The site on this target, a carrier domain-containing protein from Cyanobacteriota, poses a mixed chemical problem: a small nonpolar patch lies among serines and aspartates. A binder has to cover the patch while offering hydrogen-bond partners to the polar groups it shields from water. The starting point is a helical minibinder of 93 residues.

Target sequence: MKIQNQTTESNTNASSITTEDIQAWLVSYLAELLEISPEKIDVKVNFDRYGLDSSAAISLLSDLSVYIGCDIDPDSLYHYPTIERLTRYLGELEEITL

Starting binder sequence: SIPRAALVDFMLYLYSLVRNGKSQKDTLQILRDFMEKNGVSPDEMYEQAKIAGEEAIAETKDKKLRRNIKYGSALLQFMALDVKALLEAEANN

Computed backbone of the complex, before any changes:
């Protein structure tokens, strides 16, 4: 996700968010958490290989749900354990729930 | 089994600790102490957290509280499985 002017978008809703936005957001989030360059994040690598424990996983999903403006099933990281797979799932949810 | 209100309070407490930066290790120790106090196994903790969370979510109208219960319940369920894995590793030594 490319970071935009946050003062004008206090809560970005699903109709304006693309799967590309979600993937960029997750890459940036994980990079910041791990204190590495976003270029080092591989969207096809499982979250657990990056050392994401249960507390960090819940925090990530909580923050992501605020960003996209809709509720995310807490089990999503179990079923979609990479940025690529999670992003695809969430993009499909936005298309269907409307 | 643990009363639902007490379990919901506990899962919200754990969730708040995690959101305020408490480490996974320290949070797991708090969970192990709670389980010992209440005489519940990891599988019982997982199941009771799931049931209490589902019931409380269904009865809660406030969106923020309902969301916190959902993530707090999931946190407690995940950490019960983490405790199970730790206990199994200890038993195999």
């Amino acid at each position: 996700m490319k970071i935009q002017n946050q003062t004008t978008e206090s809560n970005t809703n699903a109709s304006s968010i693309t799967t590309e936005d979600i993937q960029a957001w997750l890459v940036s989030y994980l990079a910041e958490l791990l204190e590495i360059s976003p270029e080092k994040i591989d969207v096809k690598v499982n979250f657990d290989r990056y050392g994401l424990d249960s507390s960090a996983a819940i925090s990530l999903l909580s923050d992501l749900s605020v960003y996209i403006g809709c509720d995310i099933d807490p089990d999503s990281l179990y079923h979609y354990p990479t940025i690529e797979r999670l992003t695809r799932y969430l993009g499909e949810l936005e298309e269907i729930t409307l | 089994s643990i009363p639902r209100a007490a379990l919901v309070d506990f899962m919200l407490y754990l969730y708040s600790l995690v959101r305020n930066g408490k480490s996974q290790k320290d949070t797991l120790q708090i969970l192990r102490d709670f389980m010992e106090k209440n005489g519940v196994s990891p599988d019982e903790m997982y199941e009771q957290a799931k049931i209490a969370g589902e019931e409380a979510i269904a009865e809660t109208k406030d969106k923020k509280l309902r969301r916190n219960i959902k993530y707090g319940s999931a946190l407690l369920q995940f950490m019960a499985l983490d405790v199970k894995a730790l206990l199994e590793a200890e038993a195999n030594n």

Binder helix 4 sets Tyr71, Ala74, Leu75 and Phe78 against the patch, formed by target Ile58, Leu61 and Pro74. Binder helices 1 and 2 meet the largely polar stretch from target Asp53 to Asp63. Every structure, gain and loss here is a computational estimate, not a measurement. Each candidate is built on the running best, initially the starting binder.

## Candidate 1

Q: How does the R19V/Q24M/L75I variant bind compared with the running best?

A: It is predicted to bind more weakly, and is dropped. In binder helix 1, Val19 loses arginine's salt bridge to target Asp63 and hydrogen bond to target Ser59. In helix 2, Met24 still touches target Asp53 but gives up the hydrogen bonds to target Ser55. Binder Ile75 stays against target Ile58, so the polar losses seem the likelier cause.

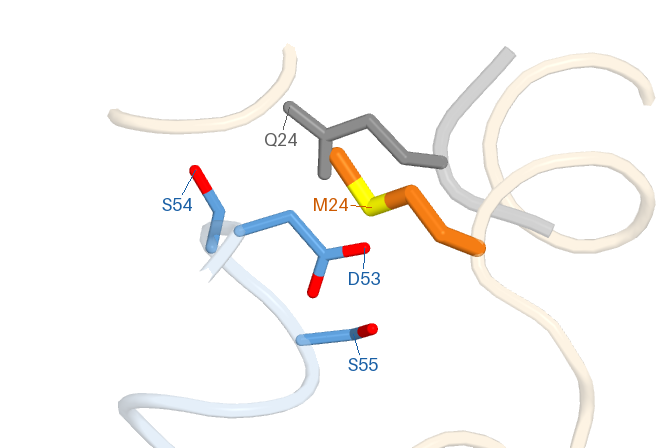
Q24M beside target Asp53, Ser54 and Ser55, with the old side chain gray, the new one orange and target residues blue. The close-ups each come from a single predicted structure, whose polar contacts are dashed; the description keeps to bonds found in a majority of the models.

## Candidate 2

Q: Should Y15N/R67Y/Y71F/L75I go into the affinity-maturation round?

A: No; predicted binding falls sharply. Binder Tyr15 and Arg67 normally hydrogen-bond to target Ser62, and binder Tyr71 to the backbone of target Ile72. Phenylalanine lacks the hydroxyl for that last bond, which may contribute, but the variant cannot be placed reliably.

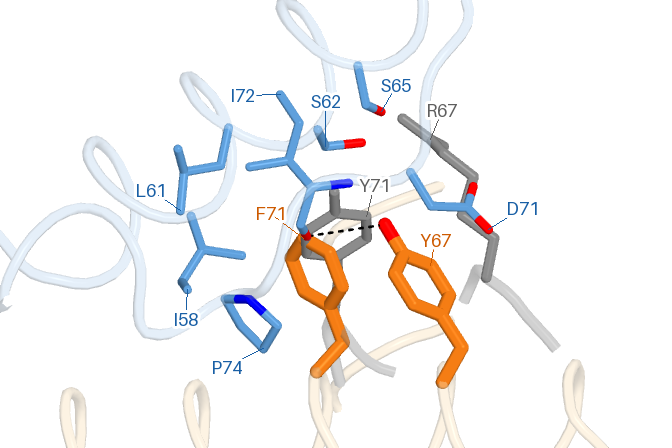
Y71F/R67Y near target Ser62, Ser65 and Ile72.

## Candidate 3

Q: If the binder carried R19N/L75N/F78N, would binding get stronger?

A: No, it is expected to weaken greatly. Binder Leu75 and Phe78 cover target Ile58, a job that suits polar asparagine poorly, and binder Asn19 has no charge for target Asp63. No clear binding mode emerges to confirm either explanation.

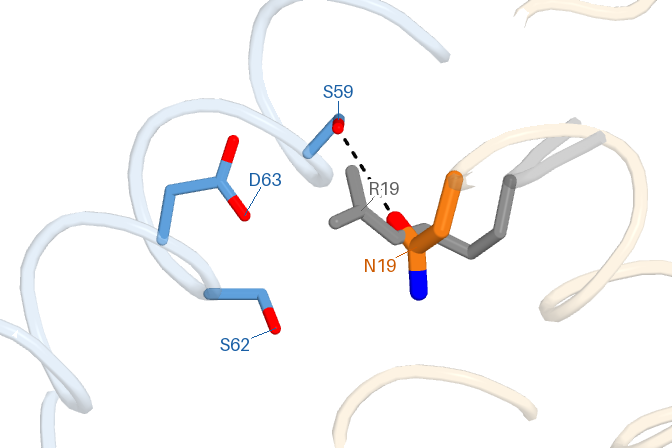
R19N near target Ser59, Ser62 and Asp63.

## Candidate 4

Q: True or false: V18M/Y71R/A74I/D82E would boost affinity.

A: False; computed affinity drops steeply, and the docking is uncertain. Binder Arg71 puts a charge where a ring lies against target Leu61, while binder Ile74 may crowd target Pro74, which alanine already reaches.

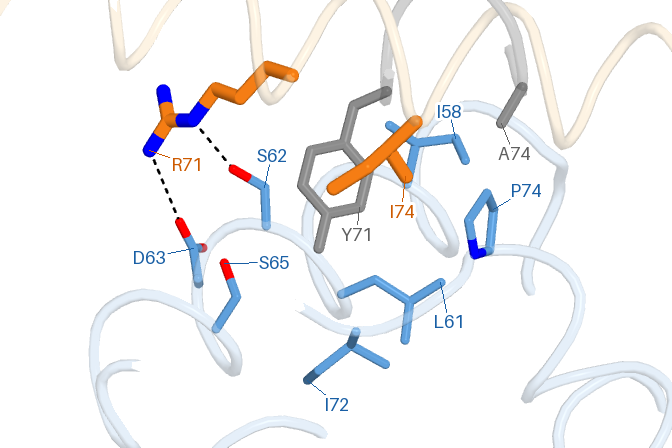
Y71R/A74I near target Leu61, Ile72 and Pro74.

## Candidate 5

Q: Is V18K/Q24N/Y71F/A74I an upgrade?

A: No, a large predicted downgrade, without a dependable structure. The edits alter binder Val18 and Gln24 beside target Ser55, remove the hydroxyl bonded to target Ile72 and add bulk at target Pro74. Their effects cannot be separated.

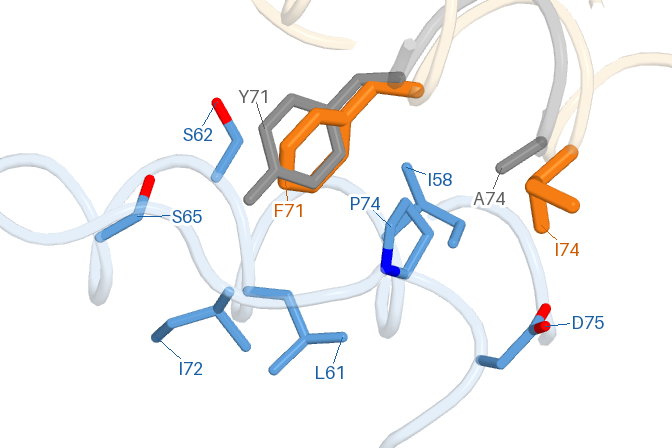
Y71F/A74I near target Leu61, Ile72 and Pro74.

## Candidate 6

Q: Verdict on R19W/Q24R/L75R/D82N?

A: Strongly detrimental to predicted binding. Binder Trp19 cannot keep the salt bridge to target Asp63, and binder Arg75 brings charge to a position facing target Ile58. Hydrogen bonds to target Ser54 and Ser55 may suffer too, though the new contacts are unresolved.

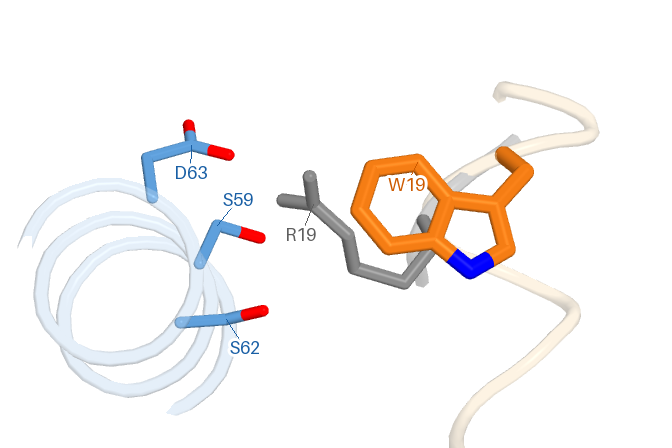
R19W, overlaid on the earlier design's pose, near target Ser59, Ser62 and Asp63.

## Candidate 7

Q: How does the M11A/Q24N/K70Y/L86E variant bind compared with the running best?

A: It is predicted to bind more tightly, and becomes the running best. In binder helix 4, Tyr70 trades lysine's salt bridge with target Asp71 for packing along target Asp71, Ile72 and Pro74, plus a hydrogen bond to the Ile72 backbone. The shorter binder Asn24 keeps its bonds to target Ser55 and now also rests against it. Binder Tyr71 leaves target Pro74 and gains a bond to target Ser65.

Binder positions 11 and 86 make no lasting target contact, so the closer fit at 24 and 70 is a plausible cause, although no edit is tested alone.

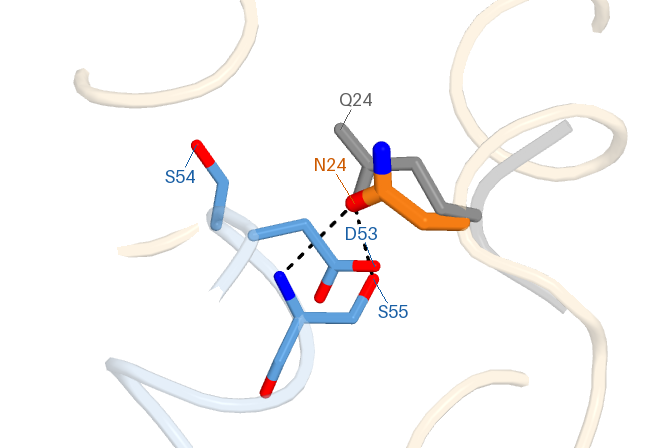
Q24N beside target Asp53, Ser54 and Ser55.

## Candidate 8

Q: Should R19K/L75M/F78L go into the affinity-maturation round?

A: No; it lowers predicted binding. Binder Lys19 keeps the salt bridge to target Asp63, and binder Met75 still covers target Ile58. However, binder Leu78 misses target Pro74 and Tyr78, which phenylalanine reaches, and binder Tyr15 and Asn24 lose some contacts. Preserving charge and nonpolar character appears insufficient when shape changes.

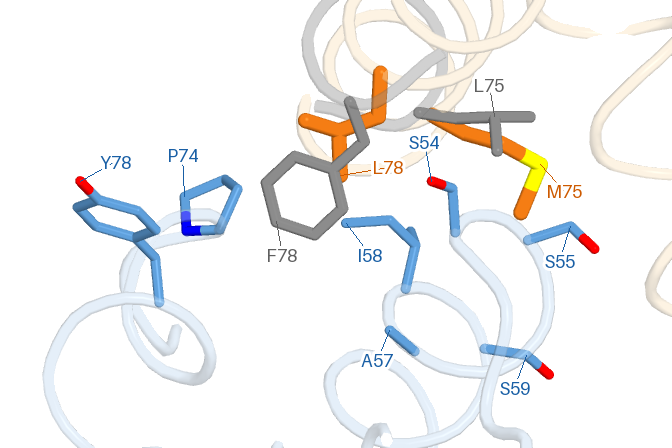
F78L/L75M near target Ile58, Pro74 and Tyr78.

## Candidate 9

Q: If the binder carried N24K/R66K/Y71L/L75R, would binding get stronger?

A: No, modelled binding is far weaker, with no settled arrangement. Binder Leu71 cannot make tyrosine's hydrogen bonds to target Ser65 and Ile72. Long, charged side chains at binder positions 24 and 75 probably fit poorly against target Ser55 and Ile58.

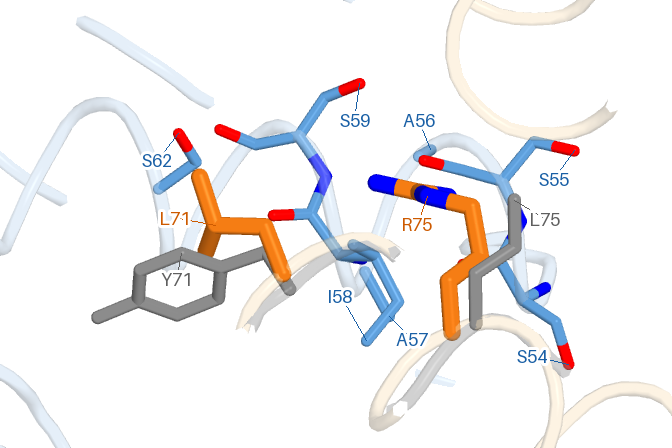
Y71L/L75R, overlaid on the earlier design's pose, near target Ser55, Ile58 and Ser62.

## Candidate 10

Q: True or false: N24Q/R66G/F78P/L81S would boost affinity.

A: False; predicted affinity goes far down. The edits remove binder Arg66, which pairs with target Asp71, and binder Phe78 and Leu81, which touch target Tyr78. Glycine and proline may also destabilize helix 4, though the complex is too uncertain to tell.

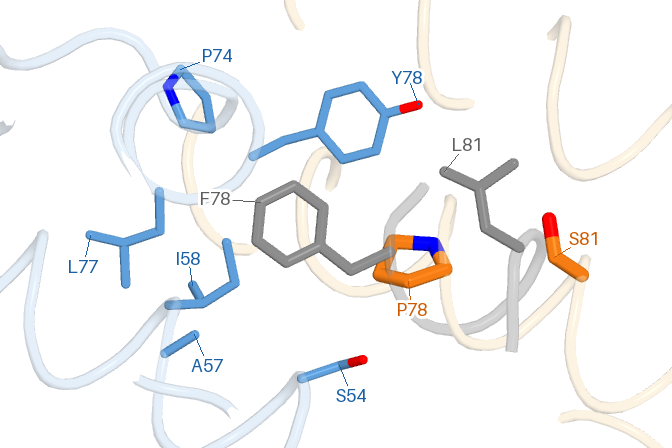
F78P/L81S near target Ile58, Pro74 and Tyr78.

## Candidate 11

Q: Is Y46F/R67K/F78Y an upgrade?

A: No, a major downgrade in the prediction. Binder Tyr78 bonds to the backbone of target Pro74 but retains packing only with target Ile58. Binder Lys67 bonds to target Ser65, while binder Tyr71 loses that partner and binder Tyr70 loses its bond to target Ile72. In helix 3, Phe46 gives up a glancing contact with target Asp75. The new bonds seem to come at the expense of a better existing fit.

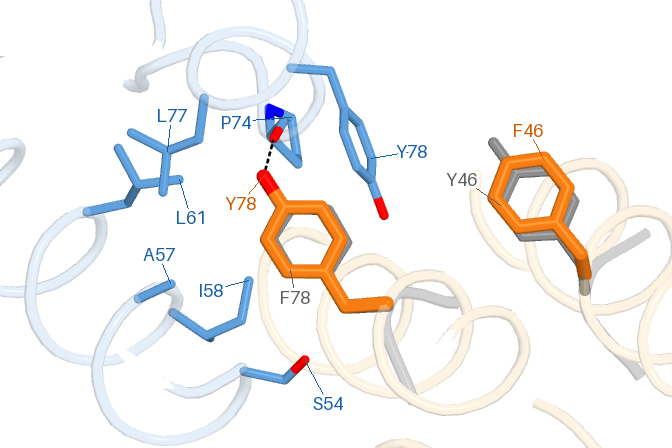
F78Y/Y46F with target Ile58, Pro74 and Tyr78.

## Candidate 12

Q: Verdict on R19Y/R66V/Y70I/M79F?

A: Highly detrimental to computed binding. Binder Tyr19 hydrogen-bonds to target Ser62 and Asp63, but the salt bridges to target Asp63 and Asp71 disappear. Binder Ile70 also loses the bond to target Ile72. Extra packing by binder Phe79 at target Ser55 apparently cannot compensate.

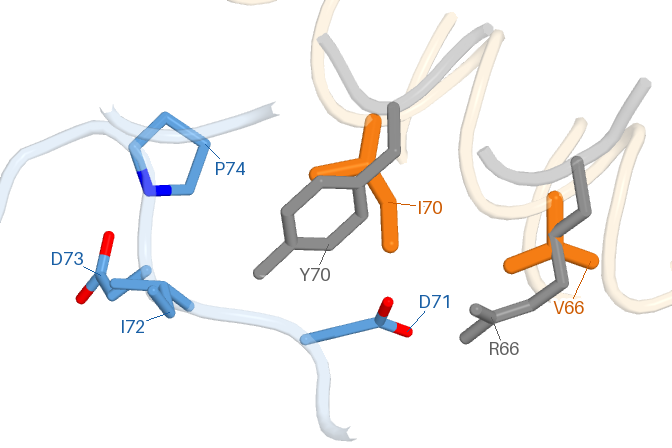
Y70I/R66V near target Asp71, Ile72 and Pro74.

## Candidate 13

Q: How does the Y71S/F78V/M79T variant bind compared with the running best?

A: Much more weakly, by prediction, and in no reliable orientation. All three helix 4 side chains shrink, probably leaving target Ser54, Ile58 and Leu61 less well covered. Binder Ser71 retains a hydroxyl but lacks tyrosine's reach.

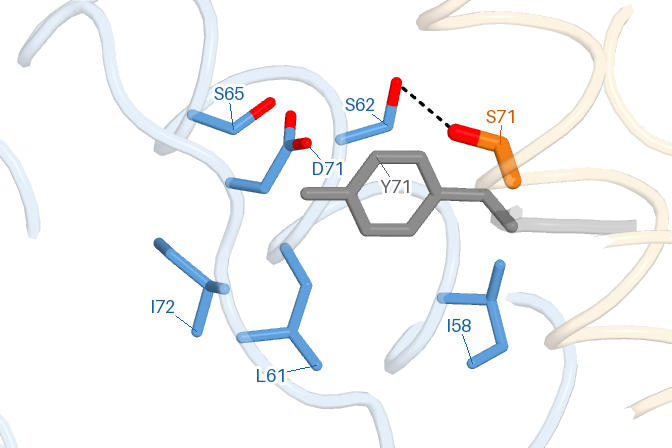
Y71S near target Leu61, Ser65 and Ile72.

## Candidate 14

Q: Should A74T/L75D/L81F go into the affinity-maturation round?

A: No; it is expected to undermine binding severely. Replacing binder Leu75 with aspartate would press a charge against target Ile58, at a high cost in lost hydration. This remains an inference, since the placement is unclear and the residues facing target Pro74 and Tyr78 change too.

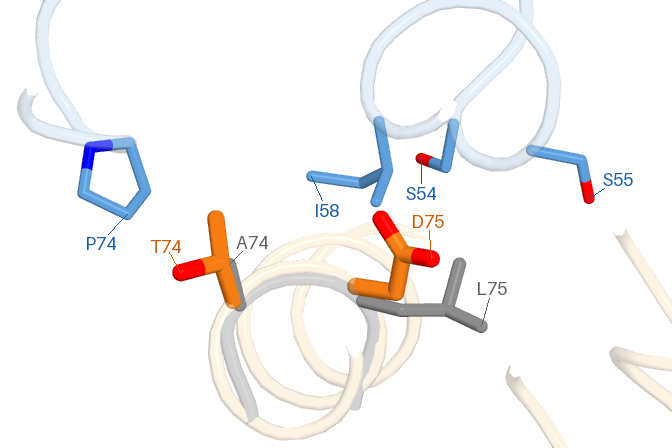
L75D/A74T, overlaid on the earlier design's pose, near target Ile58 and Pro74.

## Candidate 15

Q: If the binder carried R19N/Y71R/F78Y, would binding get stronger?

A: No, predicted binding weakens greatly, and the new contacts cannot be assigned. Likely costs include the lost charge opposite target Asp63 and the lost ring against target Leu61. Binder position 78 also gains a hydroxyl near the nonpolar patch.

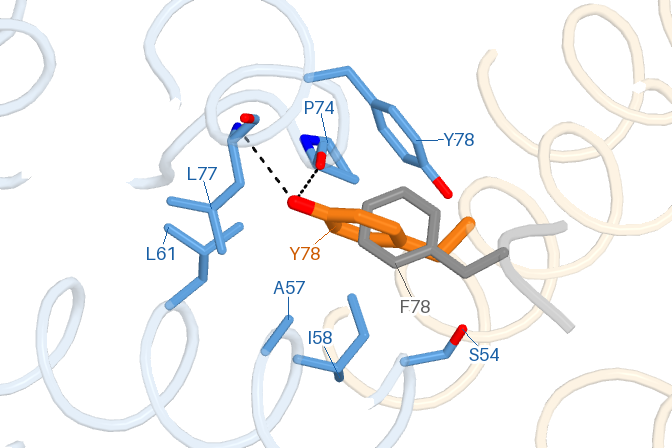
F78Y near target Ile58, Pro74 and Tyr78.

## Candidate 16

Q: True or false: R67Q/A74T/L75F/D82G would boost affinity.

A: False; modelled affinity falls a long way, leaving no trustworthy complex. Binder Thr74 and Phe75 may be too bulky against target Pro74 and Ile58, and binder Gly82 cannot supply aspartate's hydrogen bond to target Ser54.

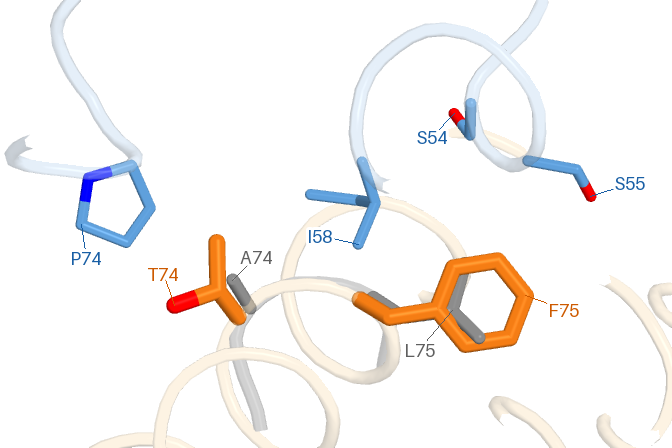
L75F/A74T, overlaid on the earlier design's pose, near target Ile58 and Pro74.

## Candidate 17

Q: Is Y70H/A74R/F78I an upgrade?

A: No, a steep predicted downgrade. Binder Arg74 gains broader packing and a salt bridge to target Asp75. Yet binder His70 loses target Asp71 and Ile72, binder Ile78 loses target Pro74, and binder Tyr71 loses target Ser65. The aromatic side chains' contacts seem worth more than those gained.

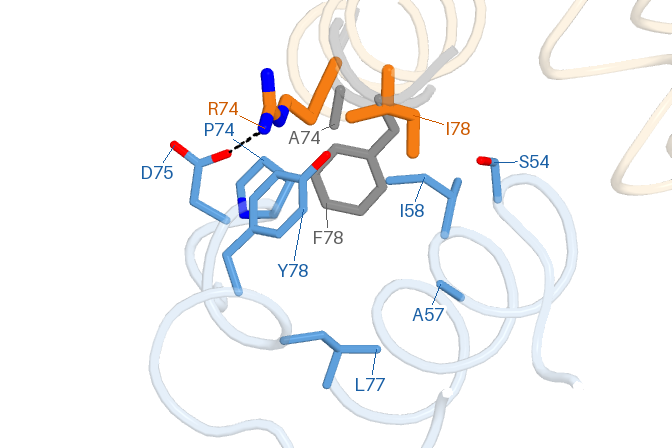
F78I/A74R near target Ile58, Pro74 and Asp75.

## Candidate 18

Q: Verdict on Y46K/T60V/K64R?

A: Beneficial to predicted binding, so all three edits join the running best. Binder Lys46 in helix 3, Val60 in a loop and Arg64 in helix 4 make no persistent target contact, and the faint touch of binder Tyr46 on target Asp75 is gone. Elsewhere, binder Arg19 adds a bond to the backbone of target Ser59, and binder Tyr71 reaches target Ile58. Added positive charge may suit this acidic surface, but contacts at the edited positions do not explain the gain.

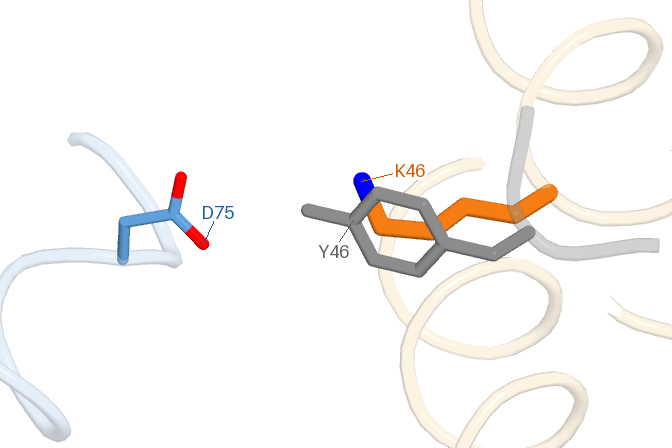
Y46K with target Asp75.

## Candidate 19

Q: How does the R19F/N24D/R67E/F78Y variant bind compared with the running best?

A: It is predicted to bind far more weakly, and is dropped. Binder Phe19 cannot pair with target Asp63, and binder Asp24 introduces negative charge beside target Asp53. Binder Glu67 adds further acidity, making repulsion plausible, although the bound geometry is undetermined.

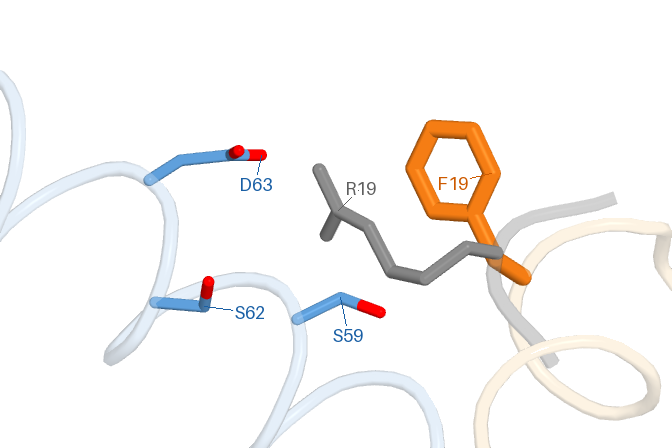
R19F, overlaid on the earlier design's pose, near target Ser59, Ser62 and Asp63.

## What the predictions favor

The overall best is candidate 18, which carries M11A/Q24N/Y46K/T60V/K64R/K70Y/L86E and is predicted to bind far better than the starting design.

Final binder sequence: SIPRAALVDFALYLYSLVRNGKSNKDTLQILRDFMEKNGVSPDEMKEQAKIAGEEAIAEVKDKRLRRNIYYGSALLQFMALDVKAELEAEANN

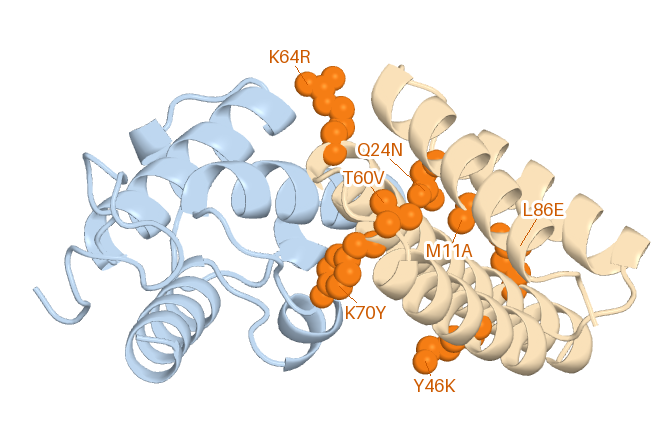
The final complex, with the target pale blue, the binder pale orange and side chains that differ from the start as orange spheres.

Because the edits come in groups, preferences at single positions are inferences. The predictions favor a nonpolar center on binder helix 4, with Leu75 and Phe78 over target Ile58 and a small Ala74 against target Pro74. Beside them, binder Tyr70 and Tyr71 combine ring packing with hydrogen bonds to the backbone of target Ile72.

Around that center, they favor matched polar partners: binder Arg19 for target Ser59 and Asp63, and a neutral amide, asparagine in the best design, at binder position 24 for target Ser55. Binder Tyr15 and Asp82 supply bonds to target Ser62 and Ser54, respectively.

They disfavor charged or polar residues at binder position 75, extra bulk at 74, replacements for Tyr71 or Phe78, helix breakers in helix 4, and new acids facing the target's aspartates. Even an added hydrogen bond or salt bridge appears a poor trade when the binder's aromatic side chains lose their fit.